# Reading a Minibinder Interface on a Phycobilisome Protein

Trp32 stands out on this target: a broad, greasy indole on a helix, with the aromatic ring of Phe29 close by. Around them lies a mostly helical surface that mixes oily residues, such as Leu2, Leu25 and Phe93, with charged ones, such as Glu33, Arg43 and Glu95. The target is a phycobilisome protein from Cyanophyceae, and the binder is a 63-residue minibinder made of two helices joined by a loop. No laboratory measurement of affinity supports anything below; structures and outcomes alike are computed.

Target sequence: MLTQLTRLSIEADGRYAKTEELQFLKSYFQSWEQRVSAYEKIRAAEAQIINRVETKLRTLDPNLFLNAAGDFTEVWRRDIVQVLRYAAAALLFNEHDHLREGLLLWHNTIAKSYQFDQTCKTTFEVMPEVIEQYLTPQEALLLHPILELNLIILG

Starting design: MELKKLIKSKDLNKILKKFSKVIEKYRKMVYSDGDNPFSGFDLSEMRREIREIETEFLKLEKK

Predicted structure:
Amino acid sequence: MLTQLTRLSIEADGRYAKTEELQFLKSYFQSWEQRVSAYEKIRAAEAQIINRVETKLRTLDPNLFLNAAGDFTEVWRRDIVQVLRYAAAALLFNEHDHLREGLLLWHNTIAKSYQFDQTCKTTFEVMPEVIEQYLTPQEALLLHPILELNLIILG
Amino acid sequence: MELKKLIKSKDLNKILKKFSKVIEKYRKMVYSDGDNPFSGFDLSEMRREIREIETEFLKLEKK
Repeated sequence: MLTQLTRLSIEADGRYAKTEELQFLKSYFQSWEQRVSAYEKIRAAEAQIINRVETKLRTLDPNLFLNAAGDFTEVWRRDIVQVLRYAAAALLFNEHDHLREGLLLWHNTIAKSYQFDQTCKTTFEVMPEVIEQYLTPQEALLLHPILELNLIILG
Repeated sequence: MELKKLIKSKDLNKILKKFSKVIEKYRKMVYSDGDNPFSGFDLSEMRREIREIETEFLKLEKK
């Protein structure tokens, strides 16, 4: 939202704004209650979402959380909590650019340094299925672009 | 140009600035380096402020 608001303020200065330029405002107002509801549901279910993702990963490959240094489950949980929080915030504020920057930082500092690549890829393939169990179909539609960005950047 | 569906930039900019301030305020709360970014900041106030901006926008659109 903030980027689009700033752009319109600059570009429409000194002229009338067109109806098409205002559509993003109308879309946000119309979706506002769904964005808040989805944000609150994700916040309330944070631990459950992470536990279900972990369980699904262990079912797919029991060795996904092991490397030469040992079991990295707790590092993974800490990092995935942050990814989930960035996704919920991006949903609330309709801000994909801030999410992309946060995910790239996480990828460069954690996933790239270890053989987490397969674990990260599998995590972001599974996580949408789990999160959507806590949302309505319409709330899930708002989340789809955000979840797609996670998979593109981290998968 | 479609003049009858246009909004004057001065009236629009007032609404856009108010909206930007609301988004920045709550974005700072969610992303803050505080105790917990998910710790119960009150979305009730954000909901009210967003509805006020929506009301102002709808009045402007009907002029």

In the starting model, the binder's first helix lays Leu12, Leu16, Phe19 and Ile23 along the target's oily strip. The second helix brings Met46, Ile50 and Phe57 to the same surface, while its Arg47 and Arg51 form salt bridges with the target's Glu33. Each candidate below is made from the best design so far and compared with it.

**Candidate 1.** The edit is L12F, on the first helix. Leu12 packs on the target's Leu8 and Leu22. Computed binding stays level, so the edit is not carried forward. Phe12 still reaches Leu22 and adds Ala17, Glu21 and Leu25, but gives up Leu8. Elsewhere, Ser9 loses some of its contacts, which may offset what the larger ring gains.

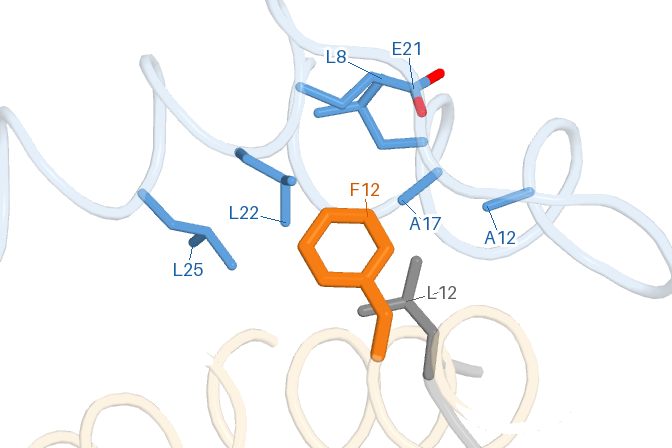
L12F, with the old side chain in gray, the new one in orange and target residues, including Leu8, Leu22 and Leu25, in blue. Each close-up shows one of several predicted models, with close polar atoms joined by dashes; the description keeps to bonds found in a majority of the models.

**Candidate 2.** The edit is E54K, on the second helix, which reverses a charge. Glu54 packs on the target's Phe29. The candidate ranks about even with the best design so far, which stays in place. Lys54 packs on Phe29 as well. Phe29 carries no charge, so the swap from acid to base probably matters little here.

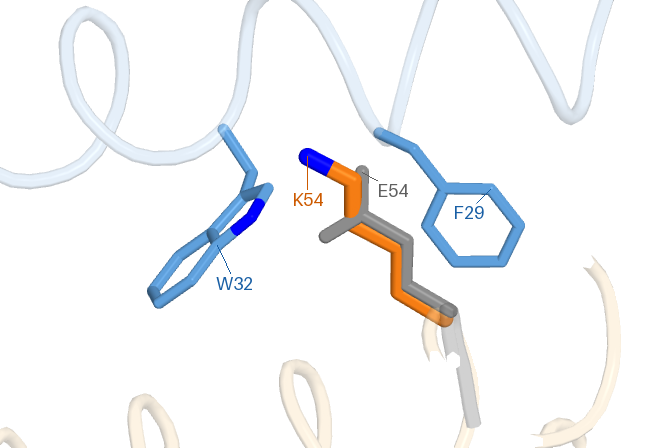
E54K beside the target's Phe29 and Trp32.

**Candidate 3.** On the first helix, I23V trims one carbon from a side chain that packs on the target's Leu2 and Phe93. By the model, this candidate is less likely to bind, and the edit is dropped. Val23 keeps Leu2 and picks up Met1 but no longer packs on Phe93. The shorter side chain may simply fill this oily spot less well.

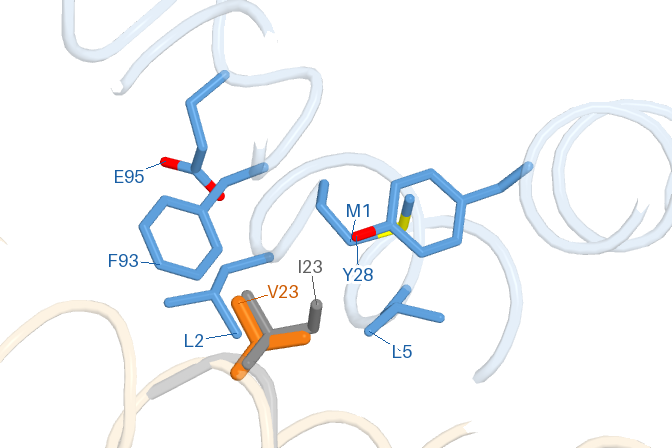
I23V among target residues Met1, Leu2, Leu5, Tyr28, Phe93 and Glu95.

**Candidate 4.** The edit I50Q puts a polar amide on the second helix in place of Ile50, which packs on the target's Phe29 and Trp32. The candidate scores below the best design so far, which is kept. Gln50 still packs on both aromatic residues, so the list of partners does not account for the drop. A likely reason is polarity: an amide gains less than an oily chain from being pressed against aromatic rings.

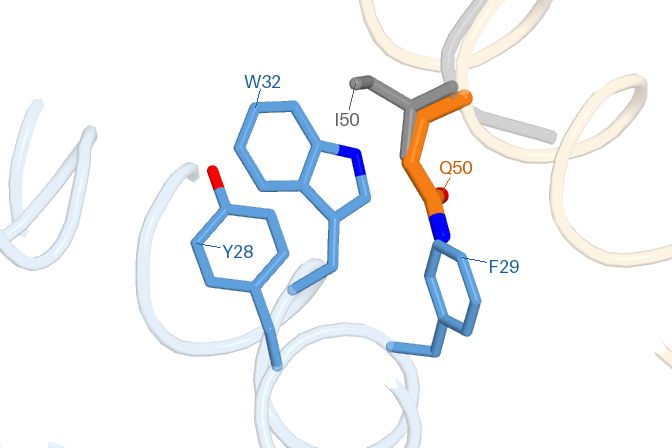
I50Q facing the target's Tyr28, Phe29 and Trp32.

**Candidate 5.** M46V shortens another residue of the second helix. Met46 packs on the target's Trp32 and Phe93. There is no real change in rank, and Met46 stays. Val46 holds Phe93 but lets go of Trp32, as its smaller size would suggest. The binder's Arg27 also loses its salt bridge with the target's Glu95, yet the prediction hardly moves.

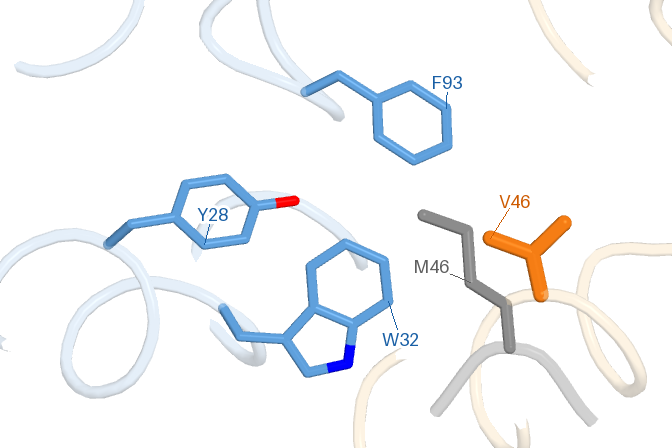
M46V near the target's Tyr28, Trp32 and Phe93.

**Candidate 6.** In the loop between the helices, F38T replaces an aromatic ring with a small polar side chain. Phe38 packs on the target's Tyr39, Arg43, Arg85 and Ala88. Computed binding neither rises nor falls appreciably, and Phe38 is retained. Thr38 makes only slight contact with Arg43. So much lost packing might be expected to cost something, and the contacts do not explain why it doesn't.

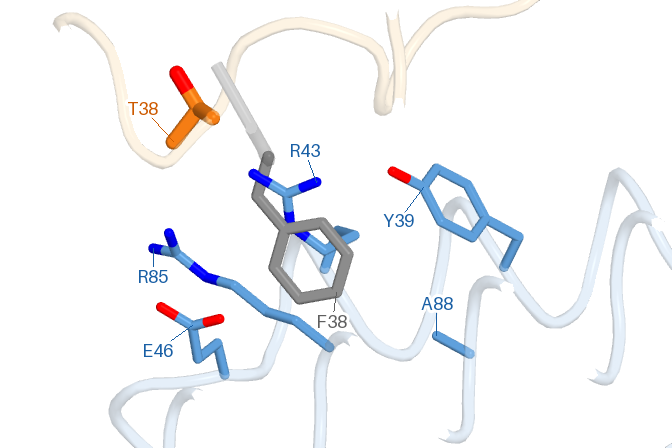
F38T, with target residues Tyr39, Arg43, Glu46, Arg85 and Ala88.

**Candidate 7.** One position earlier in the same loop, the edit is P37Y. Pro37 packs only on the target's Arg85. The new candidate ranks better and becomes the best design so far, so Tyr37 is carried forward. Tyr37 keeps Arg85, adds packing on Tyr39, Arg43 and Glu46, and hydrogen-bonds to Glu46. A tyrosine offers both a broad ring and a polar hydroxyl, which probably suits this mixed aromatic and charged patch. The gain comes even though the salt bridge between the binder's Arg27 and the target's Glu95 is absent from the new model.

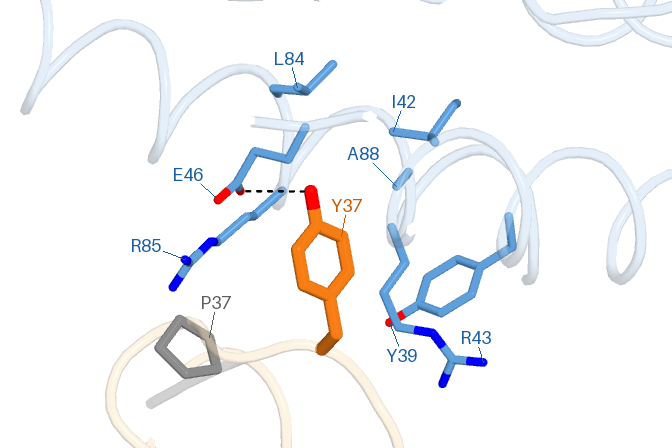
P37Y, with the old binder laid onto the new pose, near the target's Tyr39, Arg43, Glu46 and Arg85.

**Candidate 8.** M46L returns to the second helix, where Met46 now packs on the target's Trp32, Leu92 and Phe93. The outcome is a tie, and the best design so far is unchanged. Leu46 keeps Trp32 and Phe93 but not Leu92. Leucine and methionine are both oily and similar in size, which fits the lack of any clear difference.

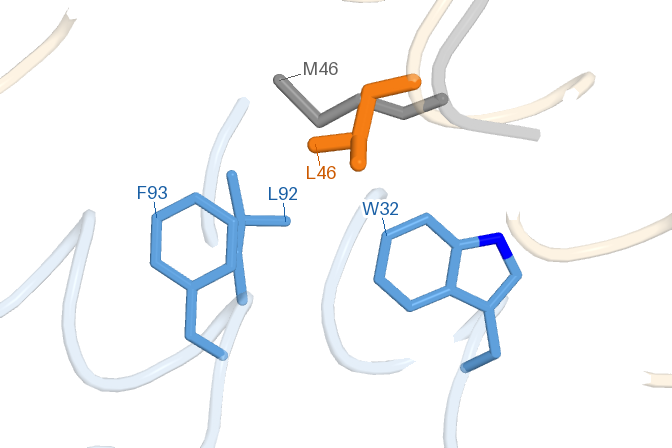
M46L against the target's Trp32, Leu92 and Phe93.

**Candidate 9.** Two edits come together, S9N/L43E. Ser9, near the start of the first helix, packs on the target's Asp13 and hydrogen-bonds with the backbone of Gly14 and Arg15. Leu43, on the second helix, packs on Tyr39, Glu40 and Leu92. The pair ranks worse and is set aside. Asn9 packs on Asp13 and Gly14 without those hydrogen bonds, while Glu43 sits close to the target's Glu40, a like charge. That repulsion is a plausible cost, but the pair cannot show which edit does the harm.

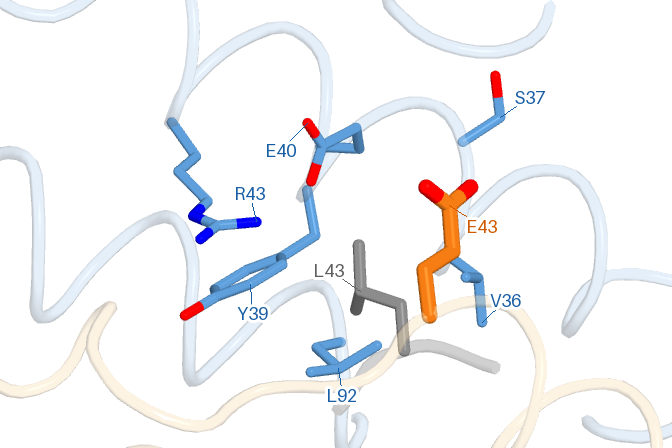
L43E, with the target's Val36, Tyr39, Glu40 and Leu92 among the residues drawn.

**Candidate 10.** S20Y/I23N changes two residues of the first helix. Ser20 makes only faint contact with the target's Leu2 and Leu5; Ile23 packs on Met1, Leu2 and Phe93. Taken together, the edits leave the ranking where it was, and neither is kept. Tyr20 packs on Leu2, and Asn23 holds Leu2 and Phe93 but not Met1. The added tyrosine ring may make up for the polar asparagine, though neither edit is tested alone.

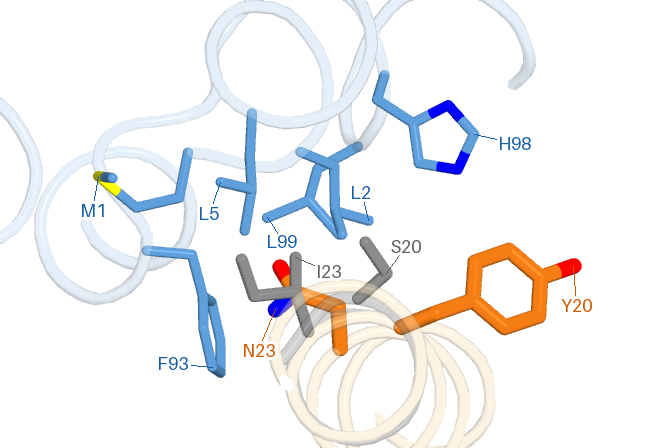
S20Y and I23N near the target's Met1, Leu2, Leu5 and Phe93.

**Candidate 11.** L6E/Y31E brings in two acids. Leu6, in the binder's opening loop, packs on the target's Tyr16. Tyr31, on the first helix, packs on Tyr86 and His98 and hydrogen-bonds to the backbone of His98 and Leu99. The model sees no meaningful difference, and the best design so far stands. Glu6 has no lasting contact, and Glu31 lies near the target's Glu101, another acid. On contacts alone a loss would seem likelier, so this result remains unexplained.

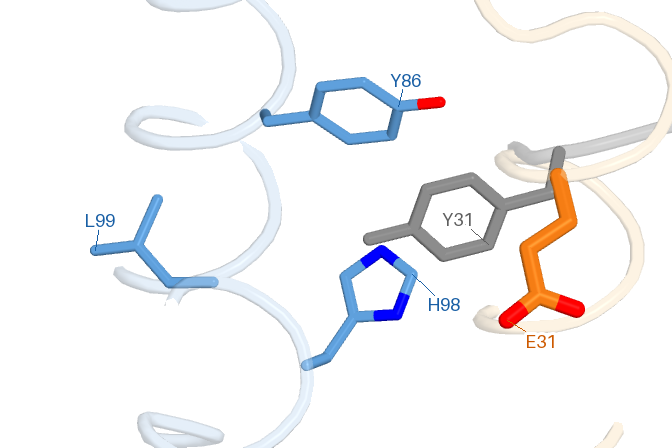
Y31E beside the target's Tyr86, His98 and Leu99.

**Candidate 12.** The edit E54F puts an aromatic ring where Glu54 packs on the target's Phe29. This candidate scores far below the best design so far and goes no further. The model does not settle on a placement of the binder that it trusts, so there are no new contacts to read. Lysine was tolerated here, so the bulky, uncharged ring may be what this position cannot accept.

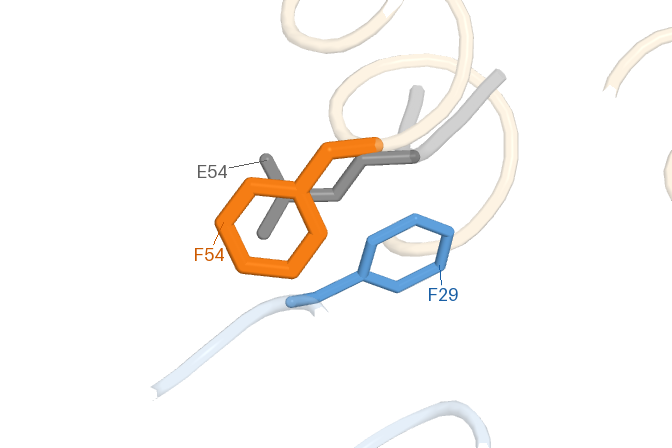
E54F and the target's Phe29.

**Candidate 13.** R27M/V30H edits two neighboring contacts on the first helix. In the best design so far, Arg27 packs on and hydrogen-bonds to the target's His98, and Val30 packs on Tyr86 and Ala89. Computed binding goes up, and both edits are carried forward. Met27 packs on Leu2, Phe93, Glu95 and His98; His30 packs on Tyr39, Ala89 and Phe93 and hydrogen-bonds to Tyr39. An oily, flexible methionine plausibly suits the Leu2 and Phe93 surface better than a charged arginine, but the two edits share the credit.

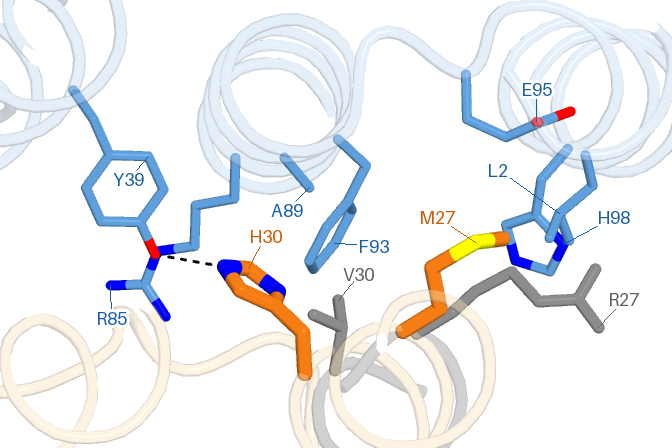
R27M and V30H with the target's Leu2, Tyr39, Ala89, Phe93 and His98 among the residues drawn.

**Candidate 14.** I23F/D35E pairs a helix residue with one in the connecting loop. Ile23 now packs on the target's Leu2 alone, and Asp35 packs on Tyr86. The candidate ranks neither higher nor lower to any real degree, and the edits are dropped. Phe23 spreads over Met1, Leu2, Leu5, Tyr28 and Phe93, while Glu35 makes a backbone hydrogen bond to Arg85. The wider packing may be offset by contacts lost at Ser9, Asn13 and Leu16.

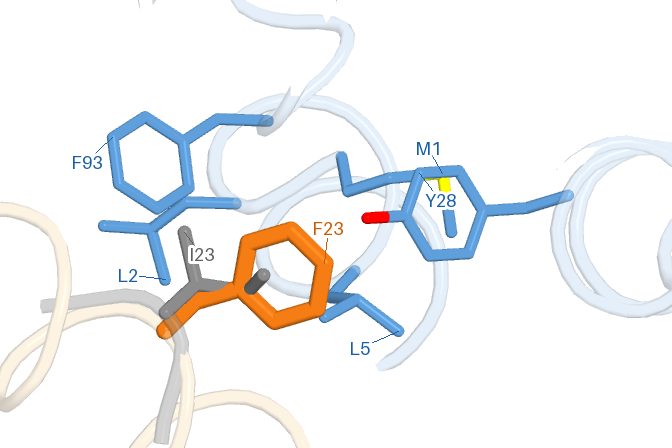
I23F among the target's Met1, Leu2, Leu5, Tyr28 and Phe93.

**Candidate 15.** E2K reverses a charge near the binder's start, where Glu2 has no lasting contact with the target. The prediction is essentially unchanged, and Glu2 stays. Lys2 finds no steady partner either, so an edit this far from the surface would be expected to do little.

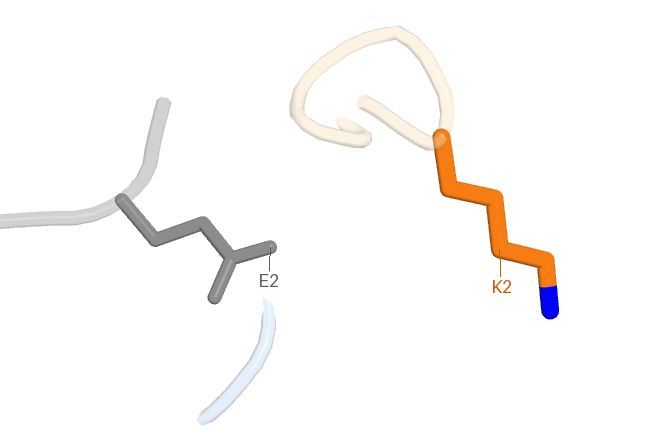
E2K, with the old binder laid onto the new pose and no target residue close enough to be drawn.

**Candidate 16.** L16Y/E54Y puts a tyrosine on each helix. Leu16 packs on the target's Leu8, Ser9 and Leu25, and Glu54 on Phe29. By the model, the pair is far less likely to bind, and it is rejected. Tyr16 reaches Leu5 and Leu8 but loses Ser9 and Leu25; Tyr54 still packs on Phe29. Position 54 has now fared badly with two aromatic side chains, but L16Y is never tried alone and may share the blame.

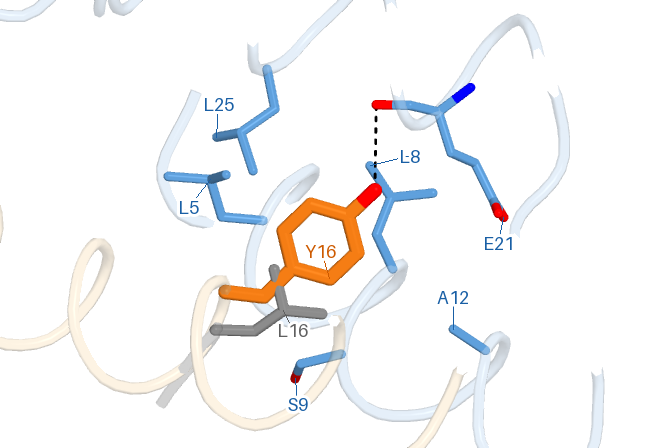
L16Y near the target's Leu5, Leu8, Ser9 and Leu25.

**Candidate 17.** F19Y/M46L joins an edit on the first helix to one on the second. Phe19 packs on the target's Met1, Leu5, Leu25, Tyr28 and Phe29, and Met46 on Trp32, Leu92 and Phe93. The double edit ranks lower, leaving the best design so far in place. Leu46 keeps all three partners. Tyr19 loses Leu25 and Phe29 and gains a hydrogen bond to the backbone of Phe93. Since M46L alone made no difference in an earlier background, suspicion falls on adding a polar hydroxyl at position 19, though F19Y is not isolated.

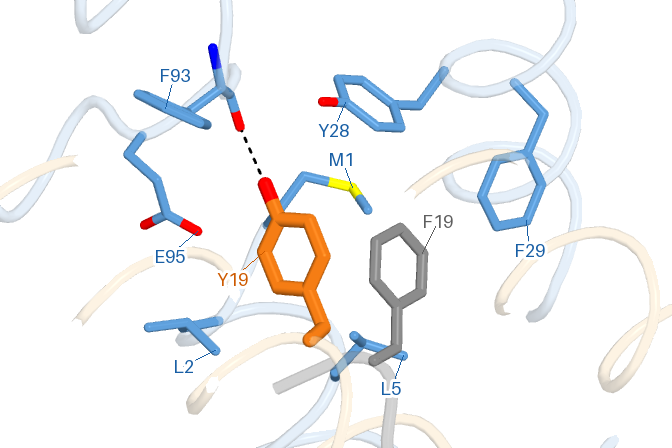
F19Y, with the target's Met1, Leu5, Tyr28, Phe29 and Phe93 among the residues drawn.

The overall best is therefore candidate 13, which carries P37Y, R27M and V30H and is predicted to bind better than the starting design.

Final design: MELKKLIKSKDLNKILKKFSKVIEKYMKMHYSDGDNYFSGFDLSEMRREIREIETEFLKLEKK

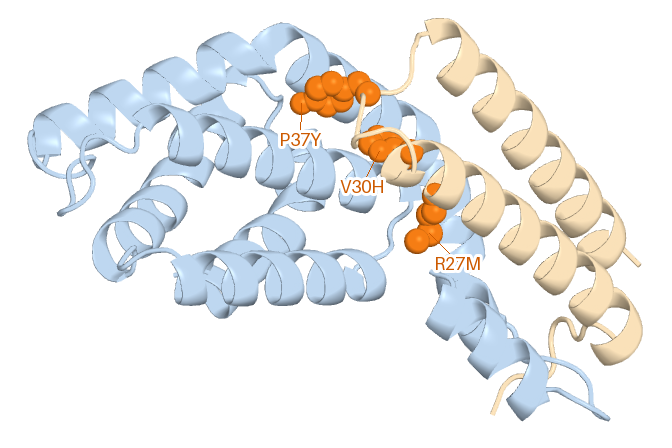
The whole final complex, with the target in pale blue, the binder in pale orange and the side chains that differ from the start as orange spheres.

**What this target wants from a binder.** The predictions favor an oily core. Position 50 should stay hydrophobic against Phe29 and Trp32, since glutamine ranks worse there. Phe19 also looks worth keeping, though its one edit came with another. Position 46 accepts methionine, leucine or valine. Position 23 is less clear: valine alone ranks worse, while asparagine and phenylalanine hold level, each alongside a second edit.

At the edge of this core, the predictions favor a tyrosine at position 37, where a ring and a hydroxyl meet Tyr39, Arg43, Glu46 and Arg85. They also favor methionine at 27 with histidine at 30, as a pair. The salt bridges from Arg47 and Arg51 to Glu33, and from Glu61 to Lys26, persist in the final model but were never tested by an edit.

The clearest thing to avoid is an aromatic ring at position 54, where phenylalanine alone ranks far worse and glutamate or lysine serves. An acid at 43, close to Glu40, is a likely risk, though it was tried only with S9N. Positions 2, 12 and 38 tolerate the single edits tried. Position 38 is also a caution: a long list of contacts does not by itself show that a residue matters to the predicted binding.